Biochemist: The target is a Kazal-like domain-containing protein from Bacteroidota: MLTRLIILSAMLVVASCQKDECKKRPKVSCGCTFQYNPVCGCNGETYGNPCMAKCDRITYTMGECI

The starting antibody Fv, numbered sequentially along its heavy (H:) and light (L:) chains, is: VH: QVQLVESGPEMRKPGESLKISCKTSGYTFTRYHIAWVRQLPGKGLQWMGIIYHGGSEIRYHPSVQGHVTMSTDSSLTTAYLQWSSLKASDTGIYYCARVLKITGIYPGFDSWGQGTLVTVSS VL: DIQLTQSPDSLAVSLGERATINCKSSQSLFDSRHQKNYLAWYQHKSGQPPKLLFFWAKMQMSGVSDRFSGSGSGTDFTLTIDNLQAEDVALYYCQHNYGNSANFGQGTKLEIK

Modelled complex:
Amino acid sequence: MLTRLIILSAMLVVASCQKDECKKRPKVSCGCTFQYNPVCGCNGETYGNPCMAKCDRITYTMGECI
Amino acid sequence: QVQLVESGPEMRKPGESLKISCKTSGYTFTRYHIAWVRQLPGKGLQWMGIIYHGGSEIRYHPSVQGHVTMSTDSSLTTAYLQWSSLKASDTGIYYCARVLKITGIYPGFDSWGQGTLVTVSS
Amino acid sequence: DIQLTQSPDSLAVSLGERATINCKSSQSLFDSRHQKNYLAWYQHKSGQPPKLLFFWAKMQMSGVSDRFSGSGSGTDFTLTIDNLQAEDVALYYCQHNYGNSANFGQGTKLEIK
Repeated sequence: MLTRLIILSAMLVVASCQKDECKKRPKVSCGCTFQYNPVCGCNGETYGNPCMAKCDRITYTMGECI
Repeated sequence: QVQLVESGPEMRKPGESLKISCKTSGYTFTRYHIAWVRQLPGKGLQWMGIIYHGGSEIRYHPSVQGHVTMSTDSSLTTAYLQWSSLKASDTGIYYCARVLKITGIYPGFDSWGQGTLVTVSS
Repeated sequence: DIQLTQSPDSLAVSLGERATINCKSSQSLFDSRHQKNYLAWYQHKSGQPPKLLFFWAKMQMSGVSDRFSGSGSGTDFTLTIDNLQAEDVALYYCQHNYGNSANFGQGTKLEIK
């Protein structure tokens, strides 16, 4: 009596790719220049320069928040 | 361009009222606070107070609390400083300034009005 | 209340030389939560409004010459002007923005020797 091995397709665990939320995730070690060149973070906060936003892992647009 | 334009020079006598203005442009008025700073004759810069979020909260320096009133009109993007009863010791130059906001911190006053000369004498 | 004391009250420096202005705070201005010193520097020339030079002790505003630098932490802060130029003649103020107030130092008058 041969038992057939049924290979079940791996259940799609839809690990929903969590939409990239605009969340502050500070880097452990991050050095920035001391030049003011403001950017508007996706969190609606103005950062002092692009480096500061990157250090918090925040996407941004150039210029202060409008 | 961020601009703050103050009302013109004022001459008054002690006991008179006065309201001076600071018209802003080039930014969203309600996103930034307004500070008032004075320079009395022979003195340095003196912080008078900050009016927050287009007028929702106000902090006064103790030396002017009860003597001056700060207000705003968001529809006119204008801040005001007023006295109900001027003193001769109020003679000086009065600046409005925008308070910078960086990541929830208020590190300094980045844009200033040209100053309003207030002269109070008998 | 936090007091800021500048030194000297006035100084005269030759063109091309270094000017050094000190600001001492009666309390630490360092916020360990944000890792920032709440100290700003301003230049005030006669007939003009004050101009913000630095905030957080060291953060240089756009359009400020690289001859200027801010340094220090805690209670002791320094504004340094290298290669002094005639246009640098002004009053200079430190300011704290710590707690519920935003007080200025008494000012330092910088002149050409």

Structural biologist: All structures and outcomes here come from computation, not experiment.

Biochemist: What happens with aspartate in place of H:Thr28, asparagine in place of H:Lys101 and tryptophan in place of H:Thr103?

Structural biologist: The design ranks far lower, with no reliable placement on the target. In the starting design, H:Thr103 in CDR-H3 hydrogen-bonds backbone to backbone with the target's Thr46 and rests against Tyr47; the other two only graze the target. Tryptophan may be too bulky beside that strand.

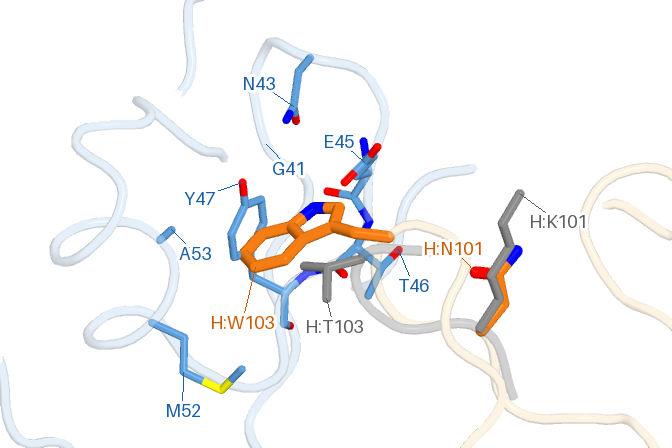
Tryptophan at H:103 and asparagine at H:101, overlaid on the earlier pose near target Thr46 and Tyr47, with old side chains gray, new ones orange and the target blue. Only one of the repeated predictions is pictured each time, with dashes for its possible hydrogen bonds; the discussion ignores those that don't recur across predictions.

Biochemist: And serine in place of L:Asp31, glutamine in place of L:Lys58 and histidine in place of L:Asn97?

Structural biologist: That is predicted to be helpful and becomes the current lead. Glutamine in CDR-L2 lies against the target's Phe34, as lysine does, and the other positions make no steady contact, so the contacts leave the gain unexplained.

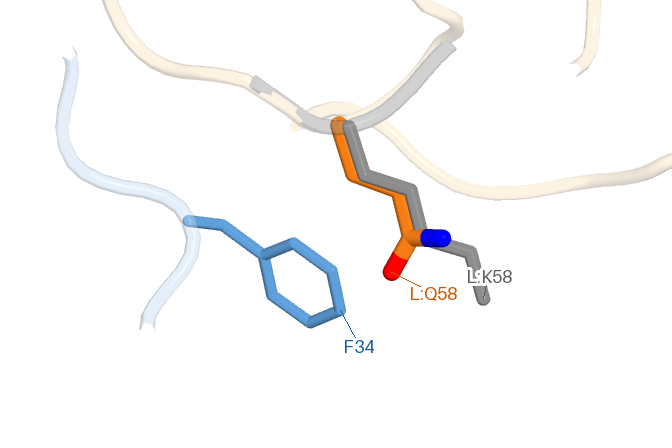
Glutamine at L:58 beside target Phe34.

Biochemist: What about tyrosine in place of H:Arg31, serine in place of H:Thr103 and leucine in place of L:Ser62?

Structural biologist: The calculation disfavors them, and the pose changes. H:31 trades hydrogen bonds to the target's Gly44 and Ile66 backbone for contact with Tyr36, while H:103 leaves Thr46 and Tyr47. L:62 gives up its hydrogen bond to the Tyr36 backbone, settling against target residues Gly31 to Thr33. The new contacts apparently fail to compensate.

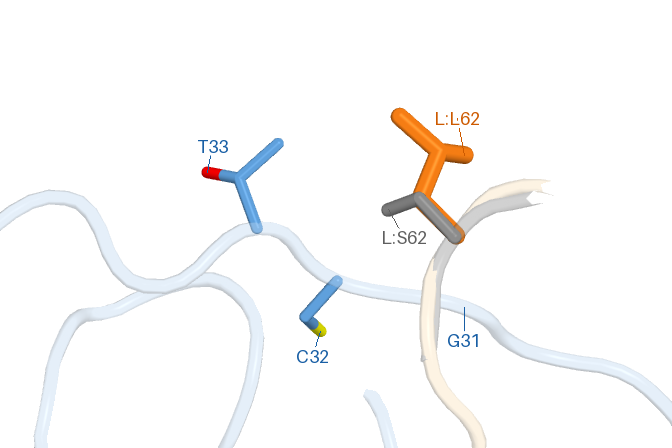
Leucine at L:62 near target Gly31, Cys32 and Thr33, with the old binder overlaid on the new pose.

Biochemist: Suppose we have tryptophan in place of H:Tyr32, valine in place of H:Leu100 and tyrosine in place of H:Ile102?

Structural biologist: That is predicted to be very harmful, and the pose becomes uncertain. In the lead, H:Leu100 and H:Ile102 both touch the target's Tyr36, with the isoleucine also reaching Thr46 and Tyr47. Reshaping both may spoil the hydrophobic fit.

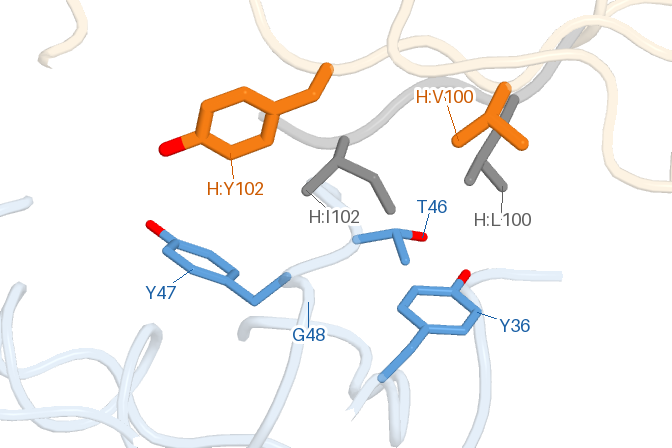
Tyrosine at H:102 and valine at H:100, overlaid on the earlier pose near target Tyr36 and Tyr47.

Biochemist: How about valine in place of H:Thr103, isoleucine in place of L:Gln58 and tyrosine in place of L:Met61?

Structural biologist: This step ranks much lower. Yet the same contacts persist: H:103 with the target's Thr46 and Tyr47, L:58 with Phe34, and L:61 with Tyr36. They do not account for the drop.

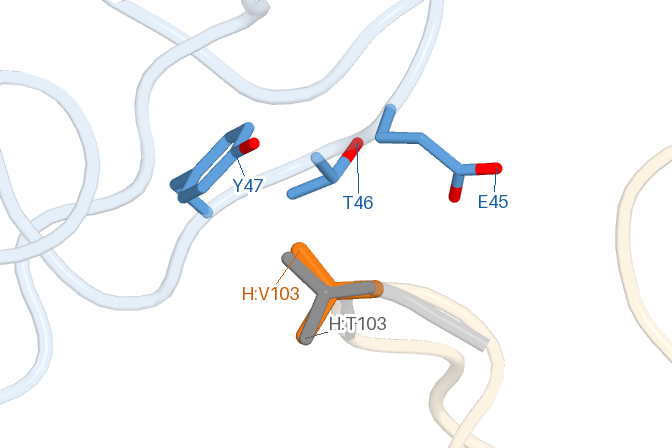
Valine at H:103 beside target Thr46 and Tyr47.

Biochemist: And valine in place of H:Leu100, leucine in place of H:Ile102 and glycine in place of L:Ser62?

Structural biologist: Strongly disfavored. The shorter valine hardly reaches the target's Tyr36, glycine loses serine's hydrogen bond to that residue's backbone, and leucine exchanges Tyr47 for Gly48. A looser hold on both tyrosines is a plausible cause.

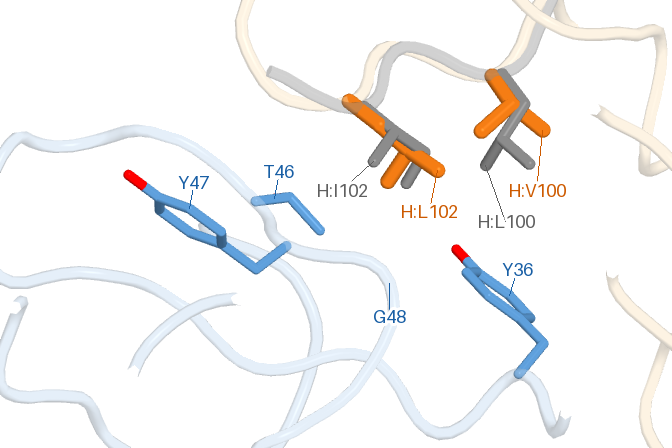
Leucine at H:102 and valine at H:100 near target Tyr36, Tyr47 and Gly48.

Biochemist: What follows from aspartate in place of H:Arg98, glutamine in place of H:Leu100 and isoleucine in place of H:Thr103?

Structural biologist: A far lower rank, without a dependable pose. H:Arg98 forms a salt bridge with the target's Glu64, which already has the binder's H:Asp110 nearby. Another carboxylate would probably be repelled, and polar glutamine may suit Tyr36 less than leucine does.

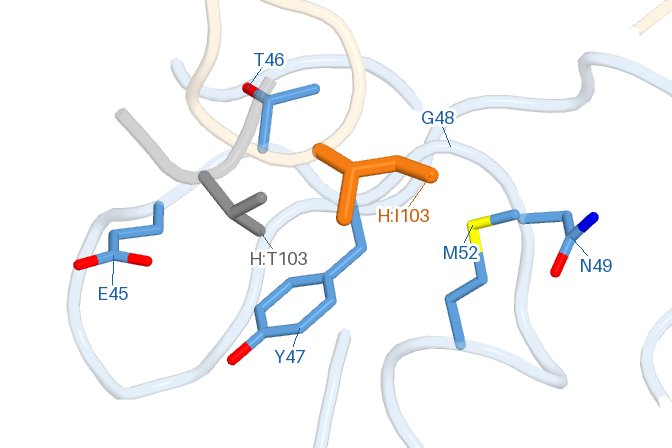
Isoleucine at H:103, overlaid on the earlier pose near target Thr46 and Tyr47.

Biochemist: What about valine in place of H:Ile102, glutamine in place of L:Lys36 and leucine in place of L:Tyr38?

Structural biologist: This ranks higher and is carried forward as the current lead. Valine keeps the target's Tyr36 and Tyr47 while releasing Thr46. In CDR-L1, L:36 loses a glancing contact with the target's Met52, and L:38 has no steady contact either way. Nothing there clearly explains the improvement.

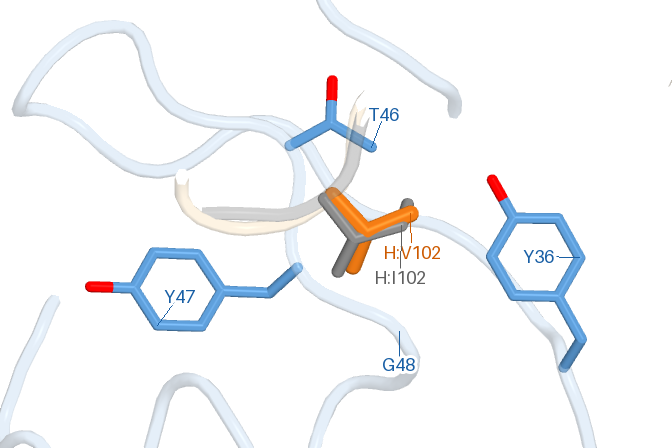
Valine at H:102 near target Tyr36, Thr46 and Tyr47.

Biochemist: And valine in place of H:Pro107, leucine in place of L:Tyr98 and glycine in place of L:Asn100?

Structural biologist: They are predicted to be harmless but offer no gain, so the lead stands. These CDR-H3 and CDR-L3 positions have no steady target contact before or after, which may explain their tolerance.

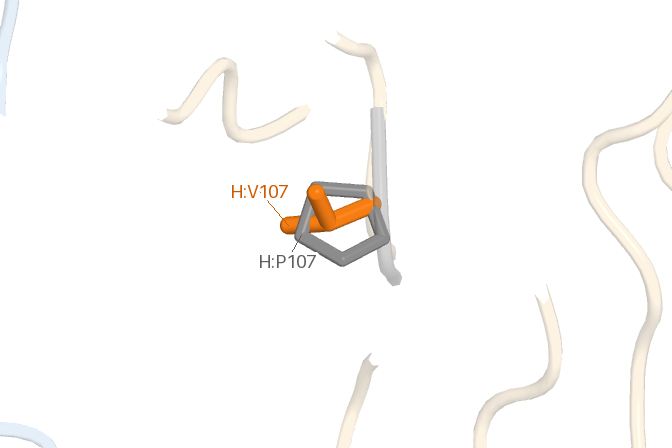
Valine at H:107, with no target residue close enough to draw.

Biochemist: How does it go with asparagine in place of H:Tyr106, aspartate in place of L:Ser31 and lysine in place of L:Gln58?

Structural biologist: The rank is about the same, and the lead stays. Only L:58 steadily touches the target, still at Phe34. Two earlier substitutions are undone without evident cost, hinting that L:His97 contributes to that earlier gain, though it is never tested alone.

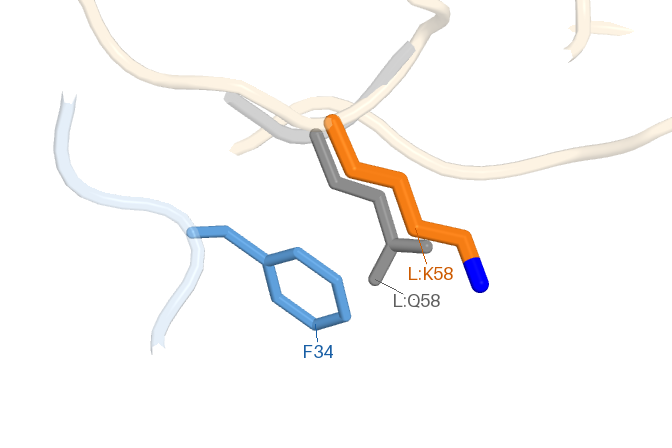
Lysine at L:58 beside target Phe34.

Biochemist: And isoleucine in place of H:Val102, lysine in place of L:Gln58 and arginine in place of L:Gln60?

Structural biologist: The calculation is indifferent, so these are not kept. Isoleucine regains the target's Thr46, lysine stays against Phe34, and arginine preserves the backbone-to-backbone hydrogen bonds with Phe34 and Tyr36. Such bonds need no particular side chain, which may be why L:60 accepts the swap.

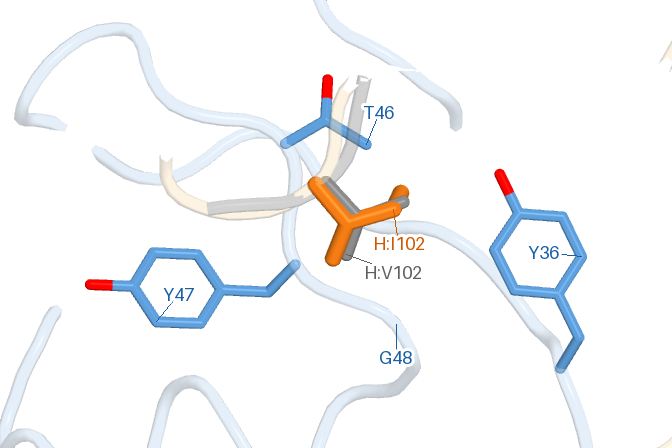
Isoleucine at H:102 near target Tyr36, Thr46 and Tyr47.

Biochemist: What of serine in place of H:Tyr32, asparagine in place of H:Leu100 and isoleucine in place of H:Val102?

Structural biologist: They are heavily disfavored, and no trustworthy pose emerges. In the current lead, H:Tyr32 in CDR-H1 hydrogen-bonds to the target's Cys65 backbone, probably beyond serine's reach, while asparagine offers Tyr36 little hydrophobic surface. Isoleucine, just tolerated, is the least likely cause.

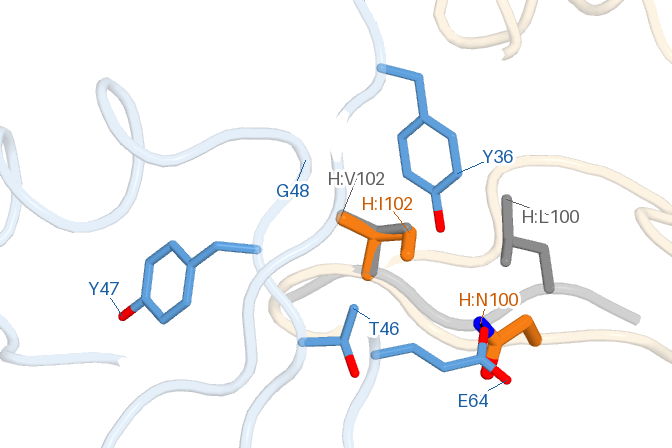
Isoleucine at H:102 and asparagine at H:100 near target Tyr36 and Tyr47.

Biochemist: Then phenylalanine in place of H:Tyr32, valine in place of H:Leu100 and phenylalanine in place of L:Ser62?

Structural biologist: That is predicted to be harmful. Both phenylalanines lack the hydroxyl of the residue they replace, and the hydrogen bonds to the target's Cys65 and Tyr36 backbone disappear. Valine again only brushes Tyr36. Any of these losses could contribute.

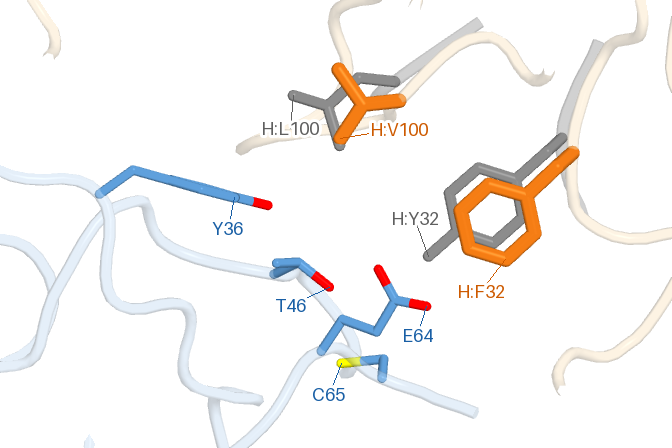
Phenylalanine at H:32 and valine at H:100 near target Tyr36, Glu64 and Cys65.

Biochemist: What about alanine in place of H:Arg31, phenylalanine in place of H:Arg98 and aspartate in place of H:Leu100?

Structural biologist: The design ranks far lower and cannot be placed with confidence. Alanine shortens the side chain that now rests on the target's Ile66, phenylalanine cannot form the Glu64 salt bridge, and aspartate would put charge against Tyr36. Each plausibly hurts.

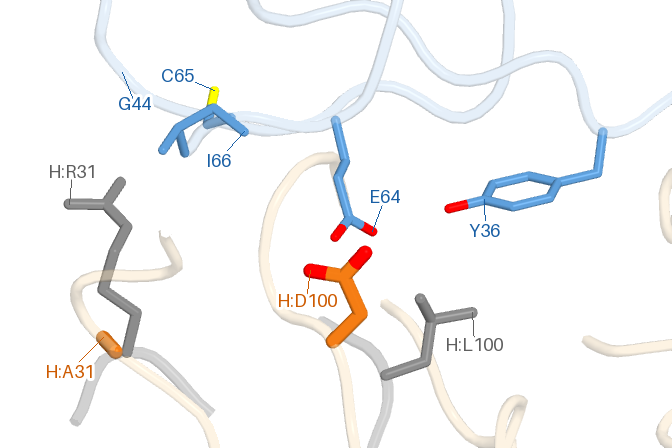
Alanine at H:31 and aspartate at H:100, overlaid on the earlier pose near target Tyr36 and Ile66.

Biochemist: And isoleucine in place of H:Tyr52, valine in place of H:Pro107 and leucine in place of L:Tyr98?

Structural biologist: Predicted to be harmless, with no advance on the lead. Like the other two positions, H:52 in CDR-H2 makes no steady target contact with either side chain.

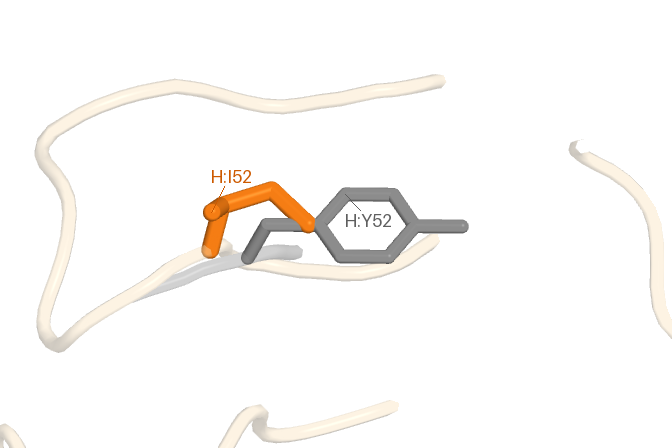
Isoleucine at H:52, with no target residue near enough to show.

Biochemist: How about valine in place of H:Leu100, isoleucine in place of H:Val102 and valine in place of L:Phe55?

Structural biologist: This step is strongly disfavored. Isoleucine keeps the target's Tyr36 and Tyr47, but H:100 scarcely meets Tyr36, and the framework position L:55 loses it altogether. L:Met59 also slips off Gln35. Shrinking two side chains around one ring probably leaves it poorly enclosed.

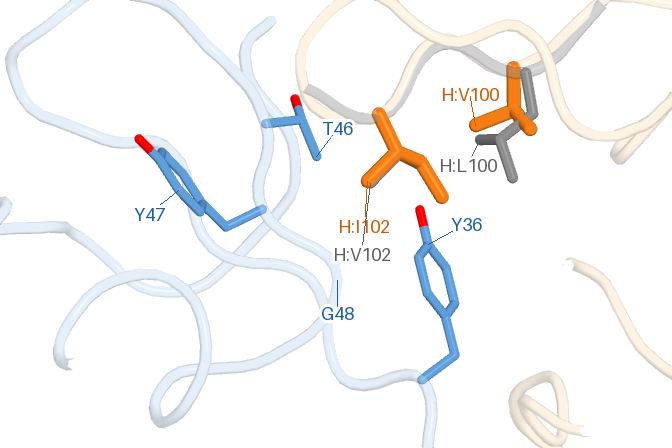
Isoleucine at H:102 and valine at H:100 near target Tyr36 and Tyr47.

Biochemist: And phenylalanine in place of H:Arg31, glutamate in place of H:Arg98 and leucine in place of L:Met59?

Structural biologist: Those are predicted to be very harmful. Leucine retains methionine's contacts with the target's Phe34, Gln35, Tyr36 and Met52. However, the Ile66 contact and Glu64 salt bridge vanish, and both H:Val102 and L:Ser62 lose hold of Tyr36. The charge reversal is a likely contributor.

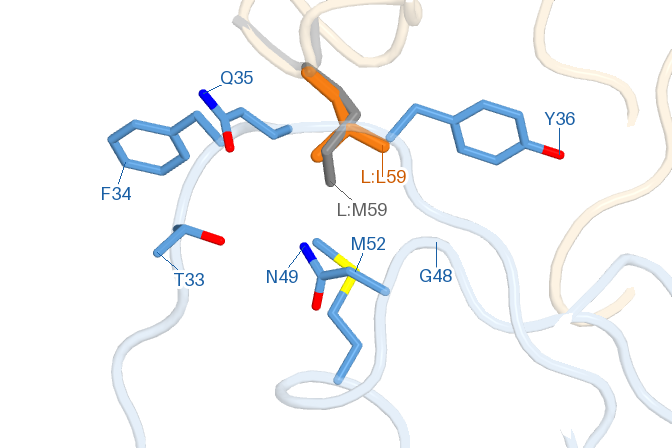
Leucine at L:59 among target Phe34, Gln35, Tyr36 and Met52.

Biochemist: What about alanine in place of H:Val102, phenylalanine in place of L:Gln58 and isoleucine in place of L:Met61?

Structural biologist: They rank much lower, leaving the pose unresolved. Alanine may be too small to span the target's Tyr36 and Tyr47, and stiffer side chains may fit poorly where L:Gln58 meets Phe34 and L:Met61 meets Tyr36.

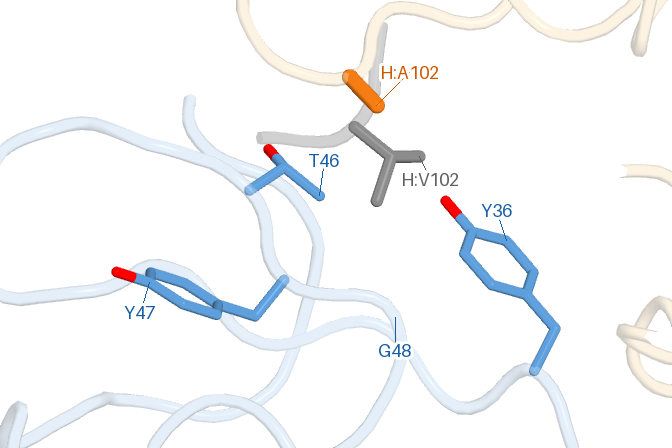
Alanine at H:102, overlaid on the earlier pose near target Tyr36 and Tyr47.

Biochemist: Which design comes out best overall?

Structural biologist: The one carrying H:Val102, L:Ser31, L:Gln36, L:Leu38, L:Gln58 and L:His97. It ranks far above the start, with a moderately confident predicted interface: VH: QVQLVESGPEMRKPGESLKISCKTSGYTFTRYHIAWVRQLPGKGLQWMGIIYHGGSEIRYHPSVQGHVTMSTDSSLTTAYLQWSSLKASDTGIYYCARVLKVTGIYPGFDSWGQGTLVTVSS VL: DIQLTQSPDSLAVSLGERATINCKSSQSLFSSRHQQNLLAWYQHKSGQPPKLLFFWAQMQMSGVSDRFSGSGSGTDFTLTIDNLQAEDVALYYCQHHYGNSANFGQGTKLEIK

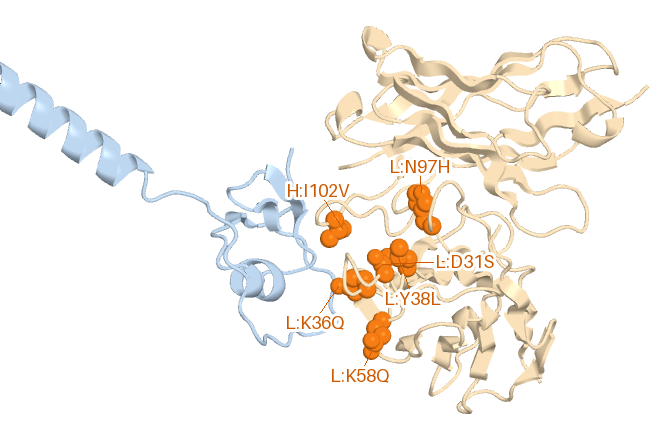
The final complex, with the target pale blue, the binder pale orange and side chains differing from the start as orange spheres.

Biochemist: So what does this target want from a binder?

Structural biologist: The substitutions come in groups, so individual preferences are inferences. The predictions favor hydrophobic enclosure of the target's Tyr36 by H:Leu100, L:Phe55, L:Met59 and L:Met61, with valine or isoleucine at H:102 also reaching Tyr47. They favor backbone pairing from H:Thr103 to the target's Thr46, and from glutamine or arginine at L:60 to Phe34 and Tyr36. The hydroxyls of H:Tyr32 and L:Ser62 suit the target's backbone, H:Arg98 answers Glu64, and H:Arg31 and L:Trp56 cover Ile66 and Met52. Beside Phe34, L:58 accepts glutamine or lysine.

The predictions disfavor shorter or polar residues at H:100, loss of the positive charge at H:98, and replacement of H:Thr103 or those hydroxyl-bearing residues. They leave the most freedom at loop positions without steady target contact.